User: The target is an ATP-binding cassette domain-containing protein from Lactobacillus, possibly just one domain of it.

Target sequence: MFPIHYAKNDEPIFHNLNLDFLLQNKYILTGDSAAGKSTILNLIGGLLRNYQGEINLGNIRYDQISDHDLHQKISYLQQDPYIFSASLKWNLTLGKEISTQKINKVIKECGLEDLIATLPKGIDTVLDDQGKQLSGGQKQRIAFAREILRDTPIYLLDEATSALDKASSIQLERLILTKQDKTVIMVTHHLRNEIEQLANEVINLNKIKNTTSENI

Starting binder: MQLSNLELLRLKRRMDELQKAGKKAEAAAAQKRIGEQPSAAYITMLLNHFGTYEKVEEFIRAQEQ

Here is the predicted structure of the unmutated complex.
Amino acid sequence: MFPIHYAKNDEPIFHNLNLDFLLQNKYILTGDSAAGKSTILNLIGGLLRNYQGEINLGNIRYDQISDHDLHQKISYLQQDPYIFSASLKWNLTLGKEISTQKINKVIKECGLEDLIATLPKGIDTVLDDQGKQLSGGQKQRIAFAREILRDTPIYLLDEATSALDKASSIQLERLILTKQDKTVIMVTHHLRNEIEQLANEVINLNKIKNTTSENI
Amino acid sequence: MQLSNLELLRLKRRMDELQKAGKKAEAAAAQKRIGEQPSAAYITMLLNHFGTYEKVEEFIRAQEQ
Repeated sequence: MFPIHYAKNDEPIFHNLNLDFLLQNKYILTGDSAAGKSTILNLIGGLLRNYQGEINLGNIRYDQISDHDLHQKISYLQQDPYIFSASLKWNLTLGKEISTQKINKVIKECGLEDLIATLPKGIDTVLDDQGKQLSGGQKQRIAFAREILRDTPIYLLDEATSALDKASSIQLERLILTKQDKTVIMVTHHLRNEIEQLANEVINLNKIKNTTSENI
Repeated sequence: MQLSNLELLRLKRRMDELQKAGKKAEAAAAQKRIGEQPSAAYITMLLNHFGTYEKVEEFIRAQEQ
């Protein structure tokens, strides 16, 4: 359970905002571009520290947990993922020992087979210049595969399939949203019926930004 | 051996420099050392978010104060 509270008294991204995200539940945040969707994900991801109020991971306040320990719980899939100047395999595993069976499964699930077929050394091909030769969609597929292999309890998705076509976006979003043991919070401007049906709750931030609540 | 977040960030930056210079063996050694670090995924997330090594370093220093 992740009760998250954010209040700010000088510049209004959020004023007296109270949100609870329950373990293993799937959430979709919607709203227009000014609604603060990415700001909520950045707060949950520990990337914004200049806030008033408190954010908790279970019963532990964010100011009582190290950045390392917090990040061991959170996979944050962003619109423009970072690609290391290293092999594709290293980009997927981040140097951890992971079985070939798990890697191959994720390659299939994330649709990386076609990319690998074009690479001269396959998965061992070095992606020079931080993957400059890759399309945005290929980078997004690599990021999905990487974070699925990390297998964290919490997934934050911030327009994480924006460079993919509709069918591919649905494929990857469904892959994450159907993981029964994971908490997922997804931000999207384009909520599709196929994806909406997989969420436990759809939260429209335009409708709740001025609501006052006291919890925790 | 476990590196601090700043040491790991600097090693990653050096790996990029070695790769650009065509020094494959040295880049591979840096890459292996990065992979042994428990914070590699955290440094990746910071680079995704902030976009530059300078901004990531600034963030890490503020957290370590």

How does this 65-residue minibinder sit?

Reply: All structures and outcomes here come from computer prediction, with no laboratory measurement behind them. The binder's third helix lies across the target's Leu47, His71, Tyr76, Tyr82 and Phe84. Its first helix meets the target loop running from Tyr82 to Ser85, and its second rests on the target's Trp90. Each design is compared with the incumbent, the best so far.

User: What does the swap I34M do?

Reply: The binder's Ile34, in the second helix, rests on the target's Trp90. With methionine, the design ranks about the same. Met34 covers the same ring, so either greasy side chain seems adequate.

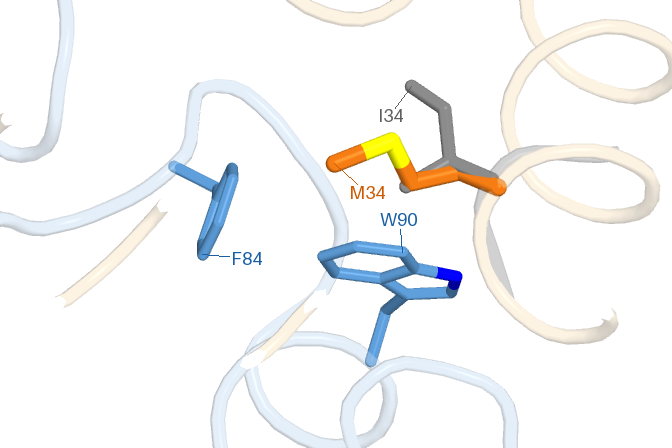
I34M beside the target's Phe84 and Trp90, with the old side chain gray, the new one orange and target residues blue. These views use one predicted model apiece and draw its polar contacts as dashes; the description keeps to bonds found in a majority of the models.

User: And G35L with Q63H?

Reply: The binder's Gly35 grazes the target's Trp90 and Leu94 to Lys96, while Gln63, in the fourth helix, brushes the target's Arg49 and Asp67. This design ranks far worse and has no reliable placement. Leucine may not fit where glycine sat, though either swap could be responsible.

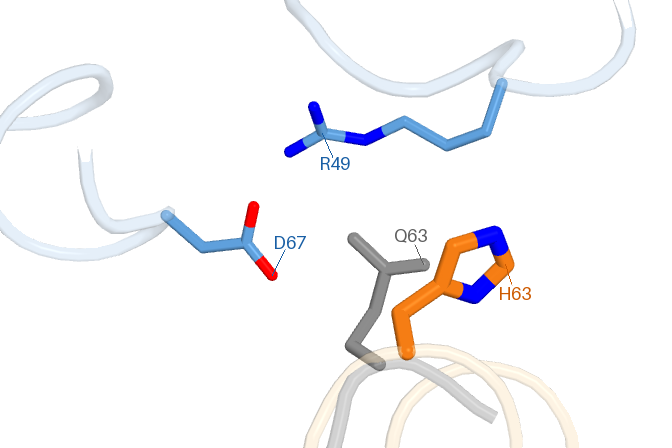
Q63H, overlaid on the earlier pose, with the target's Arg49 and Asp67.

User: What about F50I?

Reply: Phe50, in the binder's third helix, only skims the target's Leu47. The modelled interaction gets much weaker, and no dependable pose emerges. So faint a contact hardly explains that; the ring may support the binder's own fold.

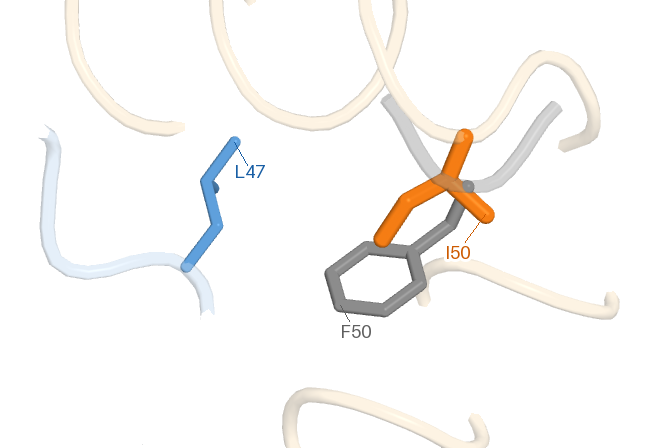
F50I near the target's Leu47.

User: And F50L, at that same spot by the target's Leu47?

Reply: It also ranks far worse, without a trustworthy pose. Hydrophobicity alone seems insufficient, and phenylalanine's size or flat shape probably matters.

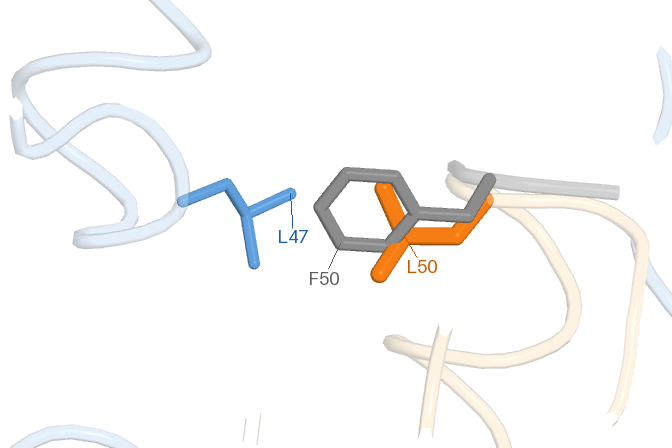
F50L near the target's Leu47.

User: How does D16H fare?

Reply: Asp16, in the binder's first helix, hydrogen-bonds to the target's Gln130. Histidine makes the modelled interaction much weaker and leaves the placement uncertain. A bulky ring may be a poor substitute for a carboxylate here.

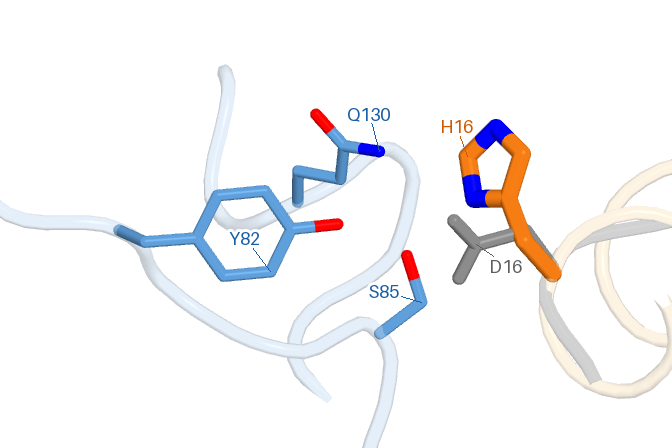
D16H, overlaid on the earlier pose, with the target's Tyr82, Ser85 and Gln130.

User: What about D16E together with H49K?

Reply: Asp16 has that bond to the target's Gln130, and the binder's His49, in the third helix, lies against the target's Asn42 and Leu47. The design ranks far better and becomes the incumbent.

Glu16 hydrogen-bonds to the target's Tyr82 and to both the side chain and backbone of Ser85, while packing against Phe84. Its extra methylene plausibly brings the carboxylate within reach of this loop. Lys49 bonds to the target's Asn42, lies along Leu47 and makes a backbone hydrogen bond with Gln78. Elsewhere, the binder's Met15 settles onto the target's Ala86 and Trp90, and its Lys12 leaves the target's Tyr82. The credit belongs to the swaps jointly.

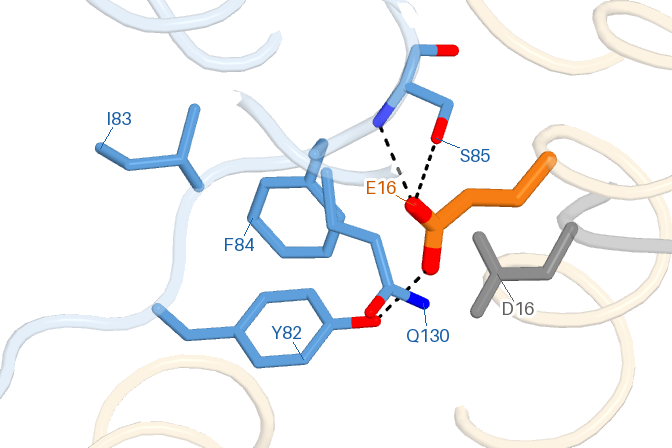
D16E with the target's Tyr82, Phe84, Ser85 and Gln130.

User: What happens with L47K?

Reply: The binder's own Leu47, in the third helix, sits against the target's Tyr82 and Phe84. The modelled interaction gets much weaker. Lysine keeps Tyr82 but loses Phe84, and the binder's Glu16 loses a hydrogen bond to the target's Ser85. A charged group probably suits this aromatic patch poorly.

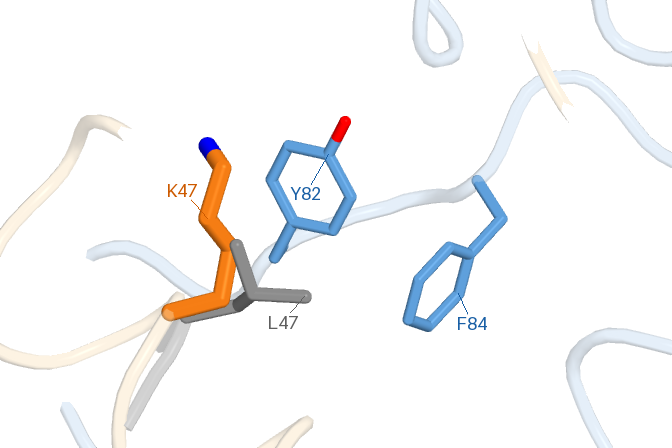
L47K with the target's Tyr82 and Phe84.

User: And K12F?

Reply: In the incumbent, Lys12 of the first helix leans on the target's Phe84. This design ranks better and takes over as incumbent. Phe12 touches both Phe84 and Trp90 of the target, likely burying their rings more effectively than a flexible, charged lysine can.

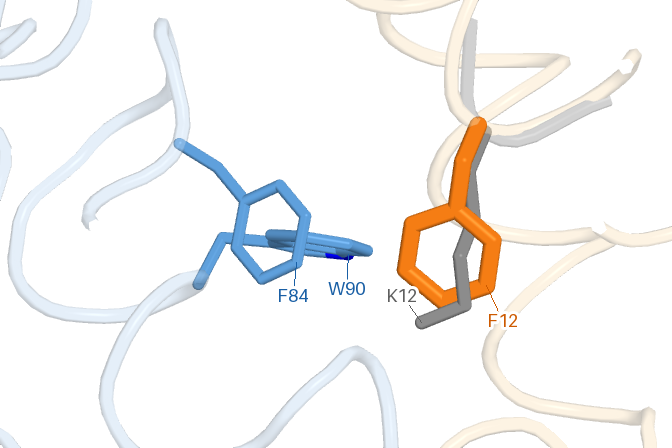
K12F with the target's Phe84 and Trp90.

User: How about T44V with N48T?

Reply: Both are in the binder's third helix. Thr44 contacts the target's Phe84, Leu94 and Arg146, and Asn48 hydrogen-bonds to the backbone of the target's Tyr82. The ranking hardly moves. Val44 keeps the same neighbours, suggesting that shape matters more than the hydroxyl. Thr48 preserves the backbone bond and adds the target's Gln78 and Pro81, while the binder's Glu16 and Lys49 give up some contact.

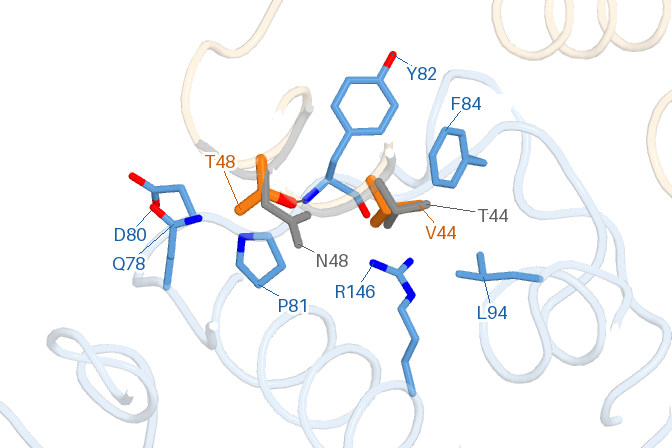
T44V and N48T with the target's Gln78, Pro81, Tyr82, Phe84, Leu94 and Arg146.

User: What do Y42F and F59N do?

Reply: The binder's Tyr42, in the third helix, rests on the target's Asp67 and His71; Phe59, in the fourth, touches the target's Leu47. The modelled interaction is essentially unchanged. Phe42 retains both partners, while Asn59 makes no lasting target contact. Neither the hydroxyl at 42 nor the ring at 59 appears essential.

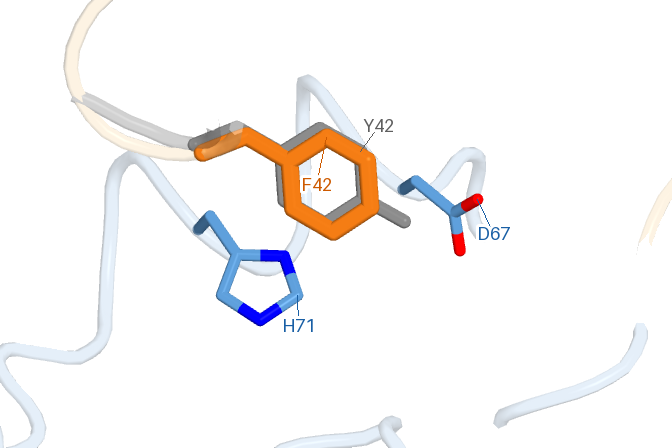
Y42F with the target's Asp67 and His71.

User: And K49N?

Reply: The incumbent's Lys49 engages the target's Asn42, Leu47 and Gln78. Asparagine ranks about level with it. Asn49 gives up the bond to Asn42 but stays on Leu47 and hydrogen-bonds to Gln78, so a positive charge seems unnecessary.

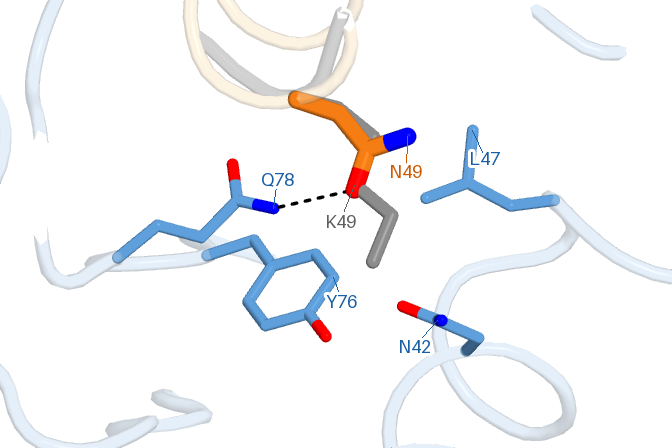
K49N with the target's Asn42, Leu47, Tyr76 and Gln78.

User: What about A40V with Q63L?

Reply: Ala40, in the binder's third helix, just reaches the target's Leu94, and Gln63 skims the target's Gly46, Arg49 and Asp67. The modelled interaction holds steady. Val40 now packs against Leu94 and Leu63 against Arg49, but these contacts may be too peripheral to matter.

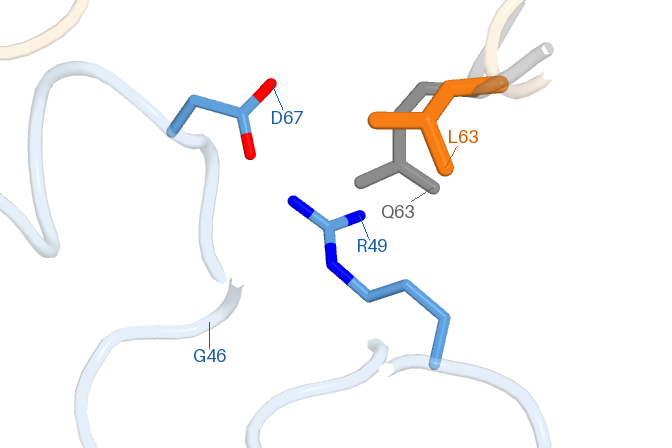
Q63L with the target's Gly46, Arg49 and Asp67.

User: How do Y42A and M45H fare?

Reply: The binder's Tyr42 covers the target's Asp67 and His71, and Met45, a helical turn along, meets the target's Leu47, His71 and Tyr76. The result ranks about the same. Ala42 keeps only His71. His45 stays on Leu47 and Tyr76, hydrogen-bonds to the target's Glu147 and makes a backbone bond with Gln78, while the binder's Lys49 loses its hydrogen bonds. Gains and losses may cancel.

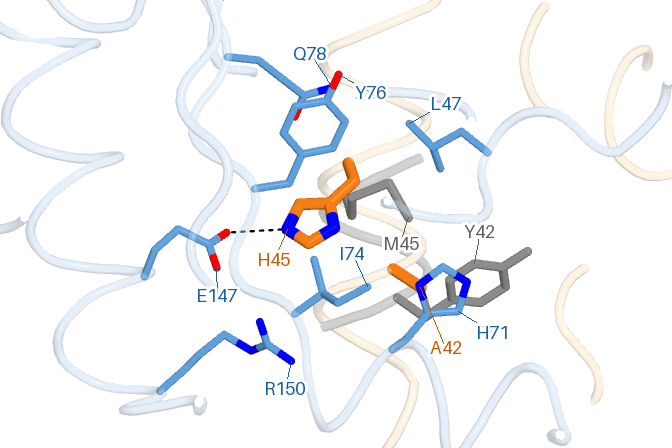
Y42A and M45H with the target's Leu47, His71, Tyr76, Gln78 and Glu147.

User: And Q63M alone?

Reply: The binder's Gln63 has only glancing contact with the target's Gly46, Arg49 and Asp67. Nothing much changes in the ranking. Met63 lies against Arg49 as leucine did, again suggesting that packing there adds little.

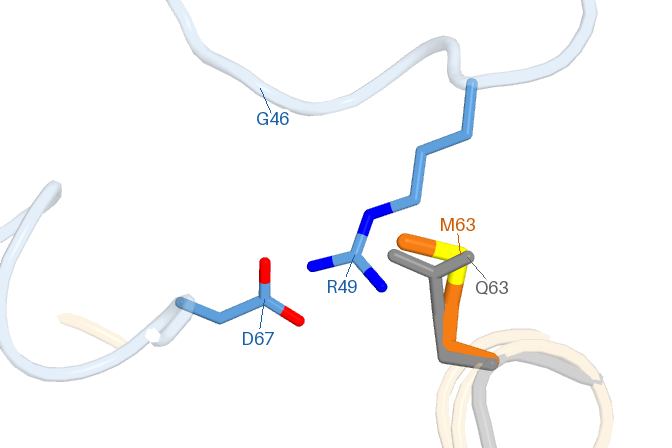
Q63M with the target's Gly46, Arg49 and Asp67.

User: What about E16Y with N48Y?

Reply: The binder's Glu16 bonds to the target's Tyr82 and Ser85, and Asn48 to the backbone of Tyr82. The modelled interaction becomes much weaker. Tyr16 merely touches the target's Gln130. Tyr48 packs on the target's Pro81 and Tyr82 and bonds to Arg146, but the backbone bond is gone. Losing the polar anchors on this loop is the likely cost, though each swap's share is unknown.

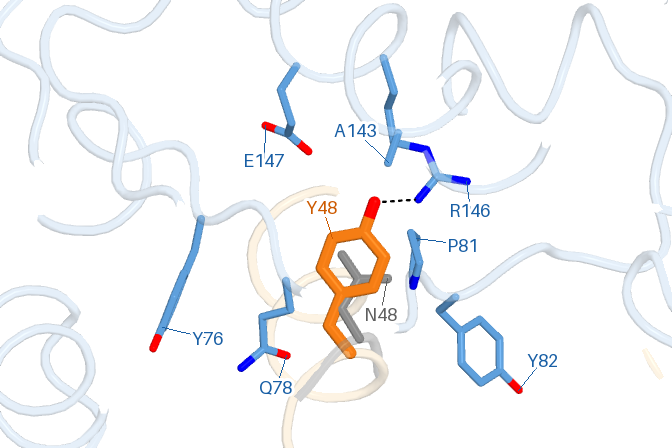
N48Y with the target's Gln78, Pro81, Tyr82 and Arg146.

User: And M15F with Q63V?

Reply: Met15, in the binder's first helix, nestles against the target's Phe84, Ala86 and Trp90, while Gln63 brushes the area around the target's Arg49. This design ranks worse. Phe15 keeps the same partners and Val63 touches Arg49, but the binder's Glu16 and Gln19 lose packing on the target's Tyr82 and Ser85, respectively. A rigid ring may nudge the helix away, although valine, a poor helix former, could contribute.

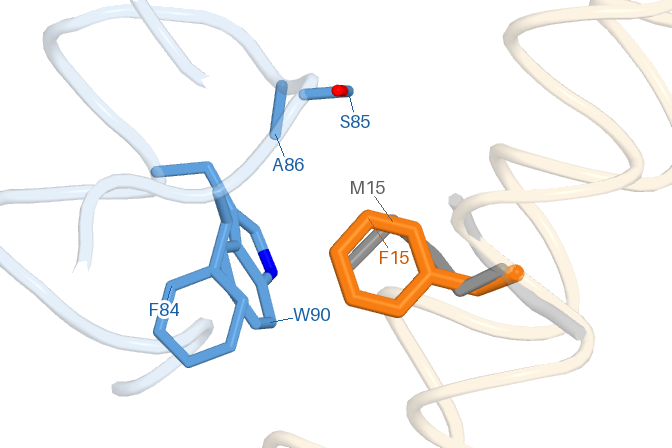
M15F with the target's Phe84, Ser85, Ala86 and Trp90.

User: What does S39T do?

Reply: Ser39, in the loop before the binder's third helix, lightly touches the target's His68. The modelled interaction stays about as strong. Thr39 sits more fully against His68, apparently to little effect.

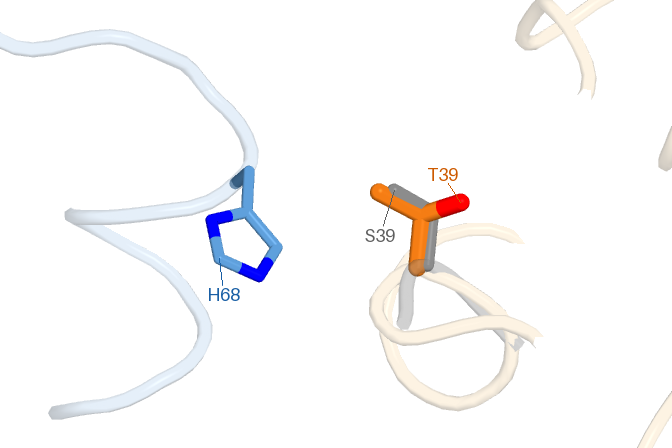
S39T with the target's His68.

User: Which design is best overall, and what does this target want?

Reply: The incumbent carries K12F, D16E and H49K. It ranks far better than the start, and its interface is predicted with confidence.

Final binder: MQLSNLELLRLFRRMEELQKAGKKAEAAAAQKRIGEQPSAAYITMLLNKFGTYEKVEEFIRAQEQ

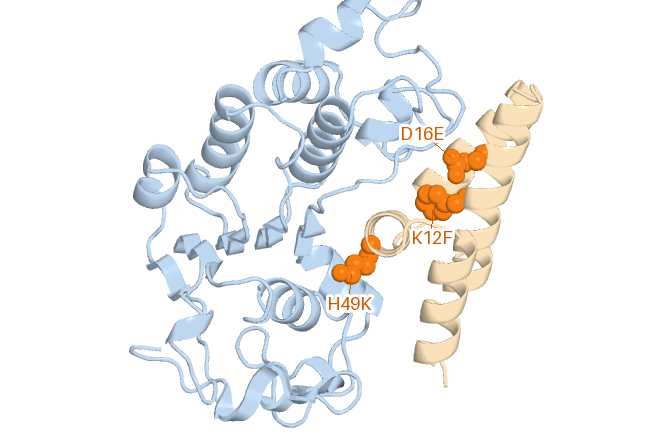
The final complex, with the target pale blue, the binder pale orange and side chains that differ from the start as orange spheres.

The predictions favor hydrophobic cover for the target's Tyr82, Phe84 and Trp90, supplied by the binder's Phe12, Met15, Leu47 and either isoleucine or methionine at 34. Alongside it, they favor hydrogen bonds to the target's Tyr82 to Ser85 loop, from glutamate at binder position 16 and a small polar residue, asparagine or threonine, at 48. Lysine or asparagine at binder position 49 serves the target's Leu47 and Gln78, and methionine or histidine at 45 covers its Tyr76.

Within the binder, the predictions favor keeping Phe50 and avoiding lysine at 47 or rings at 16. Leucine at 35, phenylalanine at 15 and tyrosine at 48 are suspect, though each appears only in a paired swap. Binder positions 42 and 59 look tolerant, and extra packing at 39, 40 or 63 brings no clear predicted gain.